Design review of a minibinder against a Haploplasma axanthum zinc-responsive regulator

The target was a zinc-responsive transcriptional regulator from Haploplasma axanthum, possibly just one domain of it, and the binder was a 92-residue helical minibinder. All structures and binding outcomes here came from computational prediction, not measurement.

Target sequence: MQIGDLAKKTNKTIDTLRYYQSLGLIESKKKGKNYYFTTVDINIIEAIDIFKNIGLSLSDIKSIISLNNTNKSIDDYTIDELMSVKNILENCLDQNKKREENIKKSYLIINKMLEKLGDKIW

Starting binder sequence: DEYDKAIAFLYLLVLIGSSALESIEKRPKLSPEIKELIKQASTLIRAFYKAYNKAEKSGKISEESEEKIVELASEVLSAINKLLRAAQKESS

In silico complex, binder last:
């Protein structure tokens, strides 16, 4: 399929898909002089959205997508390859825990602001 | 064929992505919209694993089996994205 069809099927702009291509997240295939995308590229784009939703950076997403290879069974991945995914997810968990802590601190500050303002109103 | 190159990778994507469904499903109160989206995603995930396991167990993946696995993976990931967007909207 052409990039325009891929954009329609994934509800993405062509500019977004060109950006993903420039980052190496998706790659066009060549048949003769023509370049095309496949349903596997649809799957990659859908996965990018899931990974972004949980807080992964595009750099981390690229590292996961780099595992797209000729393996036919999940058991064919090496322990090092699976550990790389585990490490990415653990780092994402740590970053999300830090964001949660910062939100808790902001809640405390906002509650103090509301308390002081309430003293002036009442 | 290009589908051959992606089969285990698509399994990995479905495995990681489907964990979102399990997390949302455990919430104490689920709207009818979320319950329906969970049901749709669960049906597709089961179909994906059935198709993948049948193909892997045979040791030979036909072009028809590859095409089905790739199509199901797309439907699974799309259903998970729809569920995630709906769940975020309700939690805000």
């Amino acid at each position: 399929m052409q990039i325009g069809d891929l954009a329609k099927k994934t509800n993405k702009t062509i500019d977004t898909l060109r950006y993903y291509q420039s980052l190496g997240l998706i790659e066009s295939k060549k048949k003769g002089k023509n370049y095309y995308f496949t349903t596997v590229d649809i799957n990659i784009i859908e996965a990018i959205d899931i990974f972004k939703n949980i807080g992964l950076s595009l750099s981390d997403i690229k590292s996961i997508i780099s595992l797209n290879n000729t393996n036919k069974s999940i058991d064919d991945y090496t322990i090092d390859e699976l550990m790389s995914v585990k490490n990415i997810l653990e780092n994402c968990l740590d970053q999300n825990k830090k964001r949660e802590e910062n939100i808790k601190k902001s809640y405390l500050i906002i509650n103090k602001m509301l308390e002081k303002l309430g003293d002036k109103i009442w | 064929d290009e589908y051959d190159k992606a089969i285990a990778f698509l399994y990995l994507l479905v495995l990681i992505g489907s964990s979102a469904l399990e997390s949302i499903e455990k919430r104490p109160k689920l709207s009818p919209e979320i319950k329906e989206l969970i049901k749709q995603a669960s049906t597709l995930i089961r179909a994906f694993y059935k198709a993948y396991n049948k193909a892997e167990k045979s040791g030979k993946i036909s072009e028809e089996s590859e095409e089905k696995i790739v199509e199901l993976a797309s439907e699974v990931l799309s259903a998970i994205n729809k569920l995630l967007r709906a769940a975020q909207k309700e939690s805000s």

The site on the target combined a helical face, running from Thr39 to Asn53, with Ile65, Leu67 and a largely polar loop from Asn68 to Tyr77. In the starting model, the binder's third helix lay along the helical face. Its first helix packed against target Ala47, Phe51, Ile65, Leu67 and Ile74, while its N-terminal residues and second helix met the loop. Every mutation below was made in the binder, on the running best, which was initially the starting design.

Mutant 1. With Asp1 to Gly and Lys5 to Arg, the binder was modelled as a much weaker partner for the target. Position 1 had no stable contact before or after. Arg5 kept the lysine's packing on target Thr70 and added packing and a hydrogen bond to target Asn71. However, binder Asp4 lost its salt bridge to target Lys72, Ala8 its backbone hydrogen bond to target Asn71, and Glu2 its contact with target Thr38. The N-terminus may have settled less well on the loop, though neither mutation could be singled out.

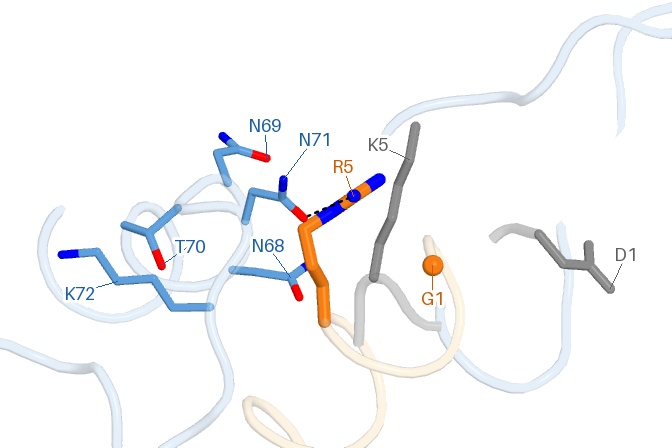
Lys5 to Arg and Asp1 to Gly near target Asn68 to Lys72, with old side chains in gray, new ones in orange and target residues in blue. Throughout, dashed lines are the polar contacts of just the one model drawn; the text goes by what most predictions agree on, which may be fewer bonds.

Mutant 2. Ser74 to Val was a large predicted regression from the running best. Ser74, in the third helix, had shared a backbone-mediated hydrogen bond with target Asn43, and the mutant could not be placed reliably on the target. A branched, nonpolar side chain may have been too bulky for this close, polar approach.

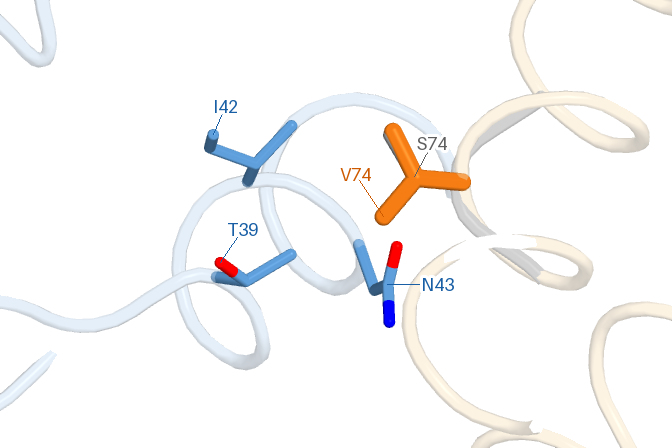
Ser74 to Val, overlaid on the earlier design's pose, beside target Thr39, Ile42 and Asn43.

Mutant 3. Ala47 to Ile was predicted to disfavor complex formation. Neither side chain at this second-helix position made lasting contact with the target. Binder Phe9 gained packing on target Ile64, but the Asp4 salt bridge and Ala8 backbone bond to the target loop disappeared. Any effect was presumably indirect, perhaps through the binder's own packing.

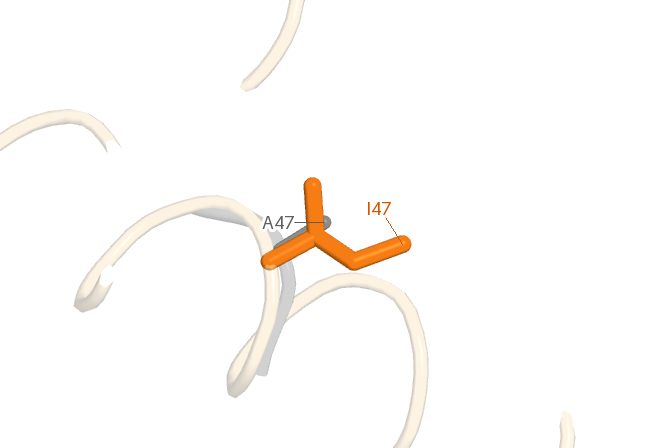
Ala47 to Ile, with no target residue near enough to be drawn.

Mutant 4. The Tyr52 to Phe mutant underperformed the running best in predicted binding. Tyr52, in the second helix, had hydrogen-bonded to the backbone of target Ile74, whereas phenylalanine, lacking the hydroxyl, only packed against that residue. The Asp4 and Ala8 bonds to the loop went too, as did the Glu2 contact. The hydroxyl probably helped position the loop.

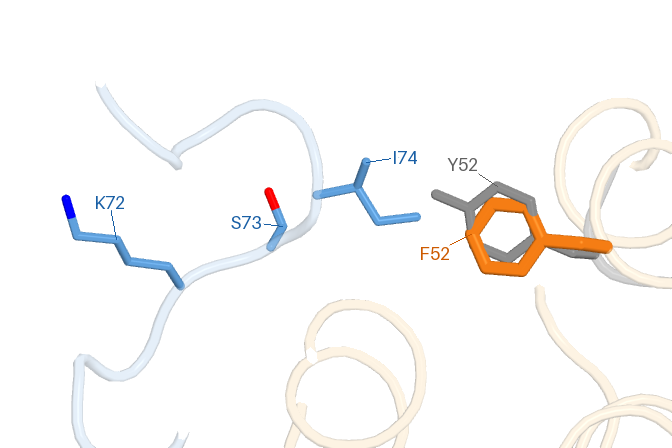
Tyr52 to Phe beside target Lys72, Ser73 and Ile74.

Mutant 5. Ala8 to Ser and Val70 to Ala were introduced together, giving what was expected to be by far the weaker binder. Ala8, at the start of the first helix, had nestled among target Asn71, Lys72, Ser73 and Tyr77. Val70, in the third helix, had packed on target Thr39 and made a backbone hydrogen bond with target Asn43. No dependable pose emerged, and this pair alone could not show which mutation mattered.

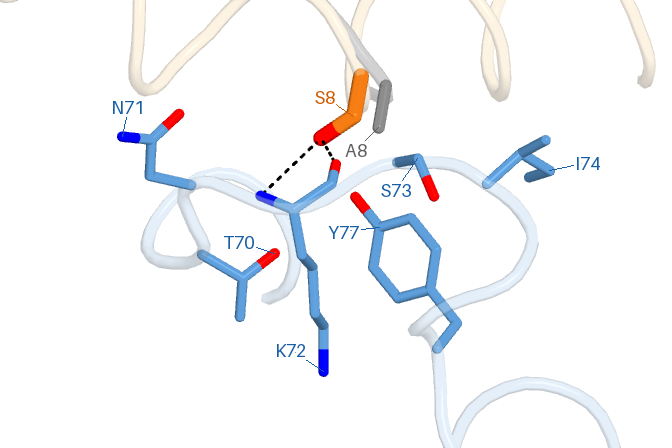
Ala8 to Ser among target Thr70 to Ile74 and Tyr77.

Mutant 6. The mutant with Ala8 to Tyr and Leu84 to Gln seemed a much weaker binder when modelled, and its placement was uncertain. A large ring may not have fitted where Ala8 met the target loop. Glutamine also put a polar group where Leu84 had packed on target Ile50 and Asn53. Either could have been costly.

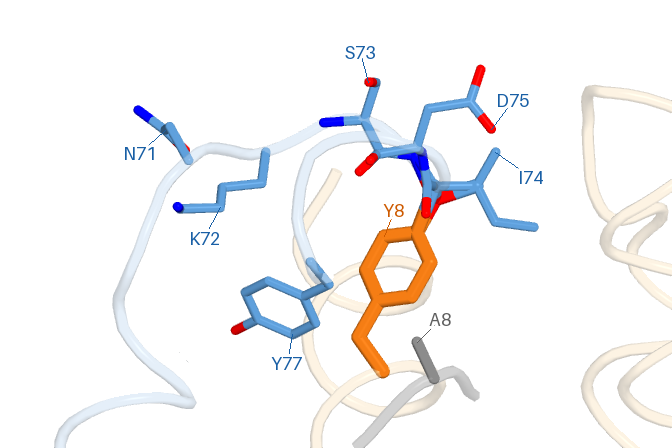
Ala8 to Tyr against target Asn71 to Asp75 and Tyr77.

Mutant 7. Tyr52 to Trp marked a step back from the running best in computed binding. Like phenylalanine, tryptophan packed on target Ile74 without hydrogen-bonding to its backbone. Binder Phe9 reached target Ile64, but Asp4 lost its salt bridge and Ala8 lost touch with target Asn71. Both replacements suggested that an aromatic ring could not stand in for tyrosine's well-placed hydroxyl.

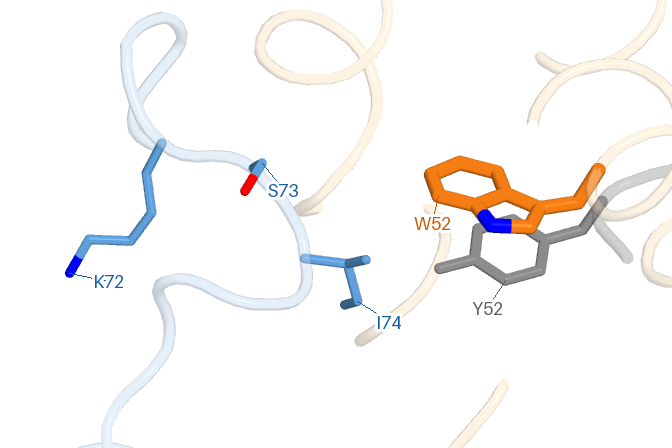
Tyr52 to Trp next to target Lys72, Ser73 and Ile74.

Mutant 8. Lys5 to Arg with Ile16 to Leu was predicted to favor complex formation, and both were carried forward in the new running best. Arg5 gave up the packing on target Thr70 and lay near target Lys29, a like charge. Leu16, in the first helix, still packed on target Phe51, and binder Phe9 added target Ile64. Leucine suits helices and may have fitted this hydrophobic patch better, but it was not tested alone, and the contacts did not clearly explain the gain.

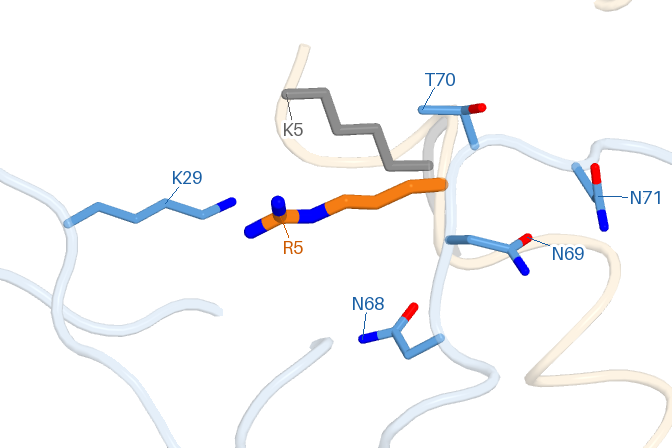
Lys5 to Arg near target Lys29 and Asn68 to Asn71.

Mutant 9. With Glu66 to Leu and Ala73 to Asn, both in the third helix, modelled binding fell short of the running best. Glu66 had grazed target Lys72, while leucine made no persistent contact. Asn73 turned a marginal contact with target Asn43 into a hydrogen bond, and binder Leu12 gained packing on target Tyr77. Against that, Ala8 lost its bond to target Asn71, and Tyr52 its bonds to the backbone of target Lys72 and Ile74.

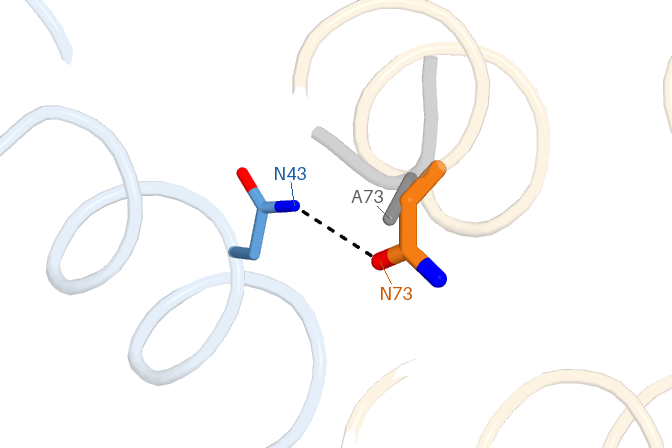
Ala73 to Asn facing target Asn43.

Mutant 10. Ala73 to Asn was made alone, and the mutant was predicted to bind about as well as the running best, which stayed in place. Asn73 packed on and hydrogen-bonded to target Asn43, but binder Ser74 lost its bond to that residue, apparently an even trade. This implicated Glu66 to Leu in the previous decline, perhaps because it removed a negative charge near target Lys72.

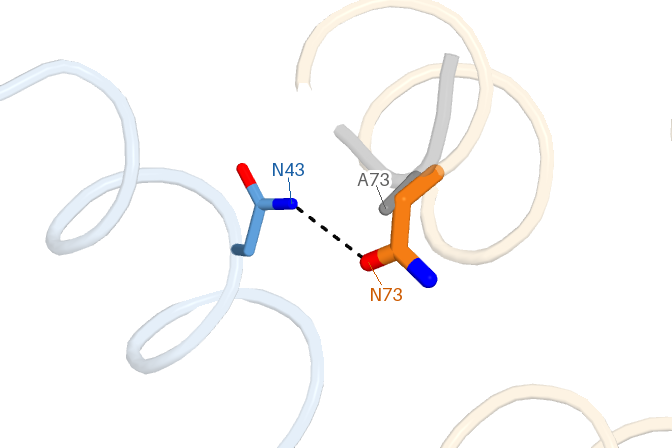
Ala73 to Asn alongside target Asn43.

Mutant 11. Modelled with the target, the mutant carrying Glu71 to Gln and Ala73 to Gln appeared to bind far more weakly. Glu71, in the third helix, had hydrogen-bonded to target Thr39, and Ala73 had only skimmed target Asn43. The mutant had no convincing pose. Neutralizing the hydrogen-bond acceptor or lengthening residue 73 might have been responsible.

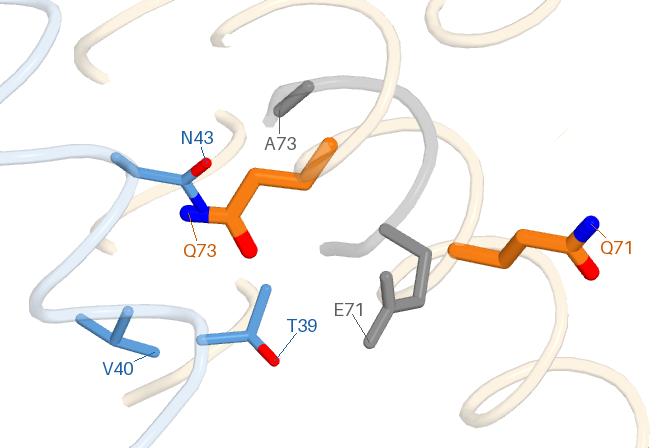
Glu71 to Gln and Ala73 to Gln, superposed on the earlier design's pose, near target Thr39, Val40 and Asn43.

Mutant 12. Ala8 to Val with Glu71 to Asp amounted to a steep predicted regression. Val8 still packed on target Lys72, Ser73 and Tyr77 but lost target Asn71, including the backbone bond. The shorter Asp71 hardly reached target Thr39. Although binder Leu12 gained packing on target Tyr77, Phe9 lost its hydrogen bond there and Tyr52 lost its bonds to the loop backbone. Valine may have wedged the loop away, but the two mutations were not separated.

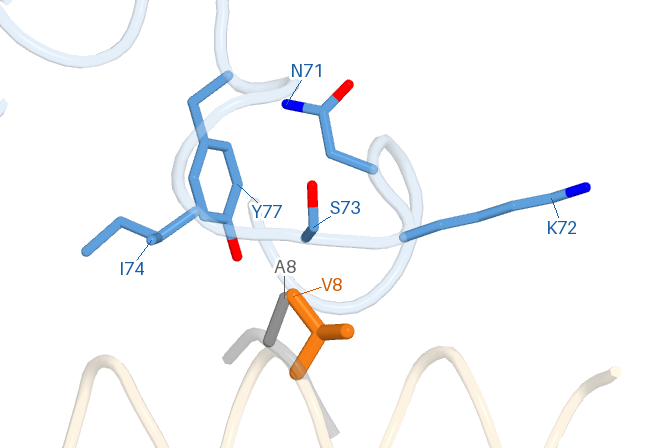
Ala8 to Val among target Asn71 to Ile74 and Tyr77.

Mutant 13. Ser74 to Val, now on the updated running best, was computed to disfavor complex formation strongly. Once more, no reliable pose replaced the one in which serine bonded with target Asn43. The repeat supported a need for a small or polar residue here.

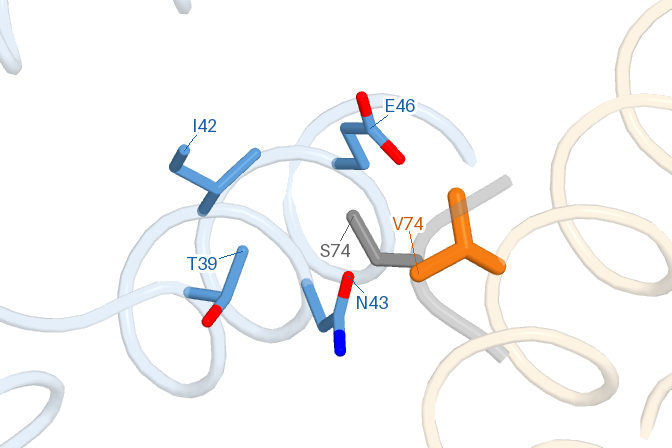
Ser74 to Val near target Thr39, Ile42, Asn43 and Glu46.

Mutant 14. The Val70 to Ala mutant outperformed the running best in predicted binding and replaced it. Alanine kept the packing on target Thr39 and the backbone bond with target Asn43. Binder Leu12 gained packing on target Leu67, Leu13 on target Asn43, and Glu56 on target Ser73. Glu56 also left the like charge of target Asp75, while Phe9 lost target Ile64. The smaller, helix-favoring residue may have let the binder seat more snugly. This cast suspicion on Ala8 to Ser in mutant 5, although the background differed.

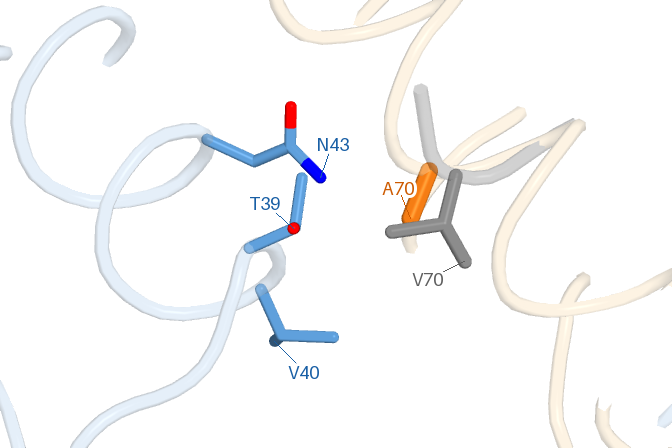
Val70 to Ala beside target Thr39, Val40 and Asn43.

Mutant 15. Ala73 to Asn was rebuilt on the running best, now carrying Ala70, and was expected to be much the weaker binder. Ala73 had still only brushed target Asn43, yet the mutant could not be positioned with confidence. Since the same mutation was neutral alongside Val70, its effect seemed to depend on context. A snugger fit might have left asparagine no room, though no contacts were available to confirm this.

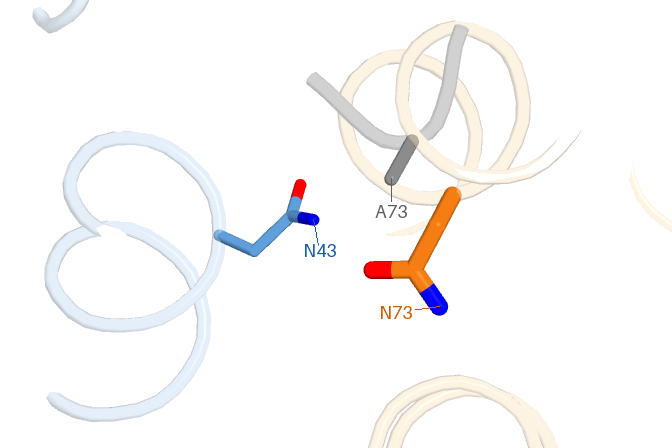
Ala73 to Asn next to target Asn43.

Mutant 16. With Leu12 to Phe and Leu16 to Phe, the modelled binder looked far weaker and found no well-defined pose. Leu12 had packed on target Leu67 and Ile74, and Leu16 on target Phe51. Both replacements stayed hydrophobic, so the size or rigid shape of one or both rings was the likelier problem.

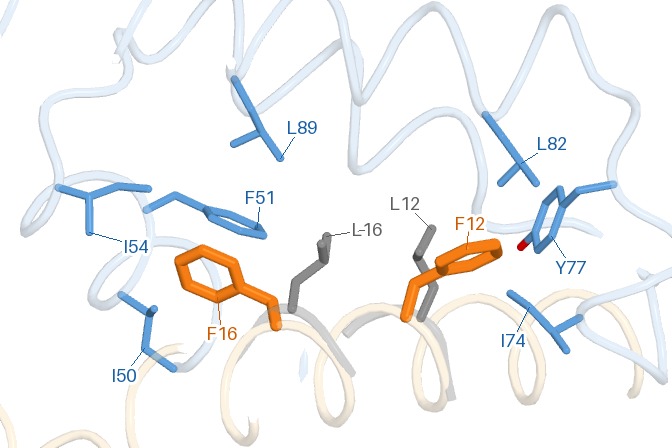
Leu12 to Phe and Leu16 to Phe, placed on the earlier design's pose, near target Ile50, Phe51, Ile74 and Tyr77.

Mutant 17. Asp4 to Glu with Ser74 to Val was a major predicted setback, with no trustworthy pose. Asp4 had packed against target Lys72 and formed a salt bridge with it, and glutamate kept that charge on a longer side chain. Valine again replaced the serine at target Asn43. Because Ser74 to Val had been so damaging alone, little could be learned about Glu4.

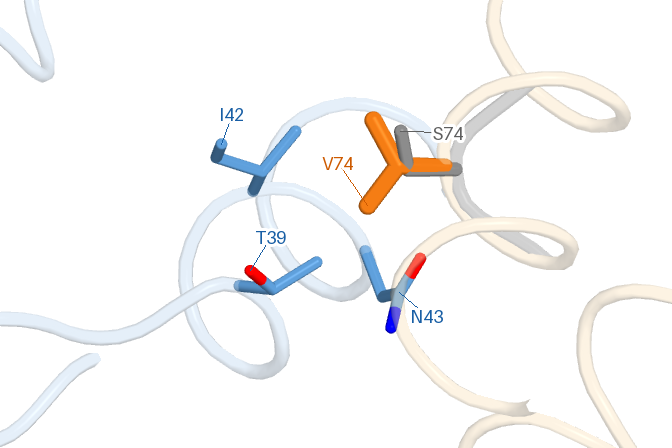
Ser74 to Val, mapped onto the earlier design's pose, by target Thr39, Ile42 and Asn43.

Mutant 18. Asn81 to Thr was predicted to work heavily against complex formation, leaving the binding pose unresolved. Asn81, in the third helix, had hydrogen-bonded to both the backbone and side chain of target Glu46 and packed on target Ile50. Threonine, shorter and branched, probably could not reproduce the amide's reach and bonding.

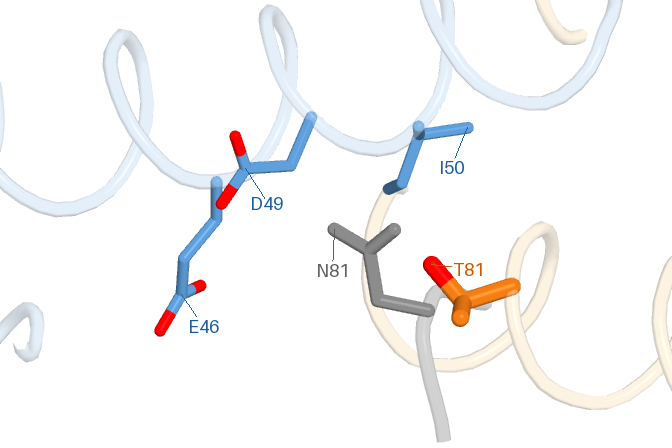
Asn81 to Thr beside target Glu46, Asp49 and Ile50.

The best design overall was mutant 14, which carried Lys5 to Arg, Ile16 to Leu and Val70 to Ala. It was predicted to bind better than the starting design, with a confidently modelled interface.

Final binder sequence: DEYDRAIAFLYLLVLLGSSALESIEKRPKLSPEIKELIKQASTLIRAFYKAYNKAEKSGKISEESEEKIAELASEVLSAINKLLRAAQKESS

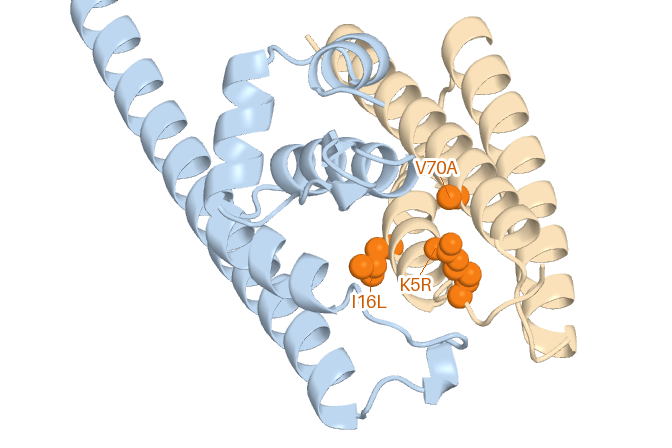
The whole final complex, with the target in pale blue, the binder in pale orange and side chains that differ from the start as orange spheres.

Along the target's helical face, the predictions favored small binder residues near Thr39 and Asn43, namely Ala70, Ala73 and Ser74. Further along, they favored the amide of binder Asn81 at target Glu46, with Leu77, Ile80 and Leu84 covering target Ile50. Val74 and Thr81 were each strongly disfavored alone, and enlarging residue 73 never brought a predicted gain.

At the hydrophobic patch, the preferred model placed binder Phe9 on target Ile65 and Leu67, Leu12 on target Leu67 and Ile74, and Leu13 and Leu16 on target Phe51. Leucines at 12 and 16 were favored over a pair of phenylalanines. Phe9 and Leu13 were never varied, so their value rested on contacts alone.

At the target loop, the predictions favored binder Tyr52 with its hydroxyl on the backbone of target Ile74, and Ala8 close against target Asn71, with Asp4 paired to target Lys72. Every larger residue at position 8 accompanied a large predicted loss, though always with a second mutation. Changes to binder Glu66 and Glu71 were disfavored on similarly paired evidence. Overall, the predictions favored a close fit that preserved the hydrogen bonds to this loop, and disfavored added bulk or new contacts gained at their expense.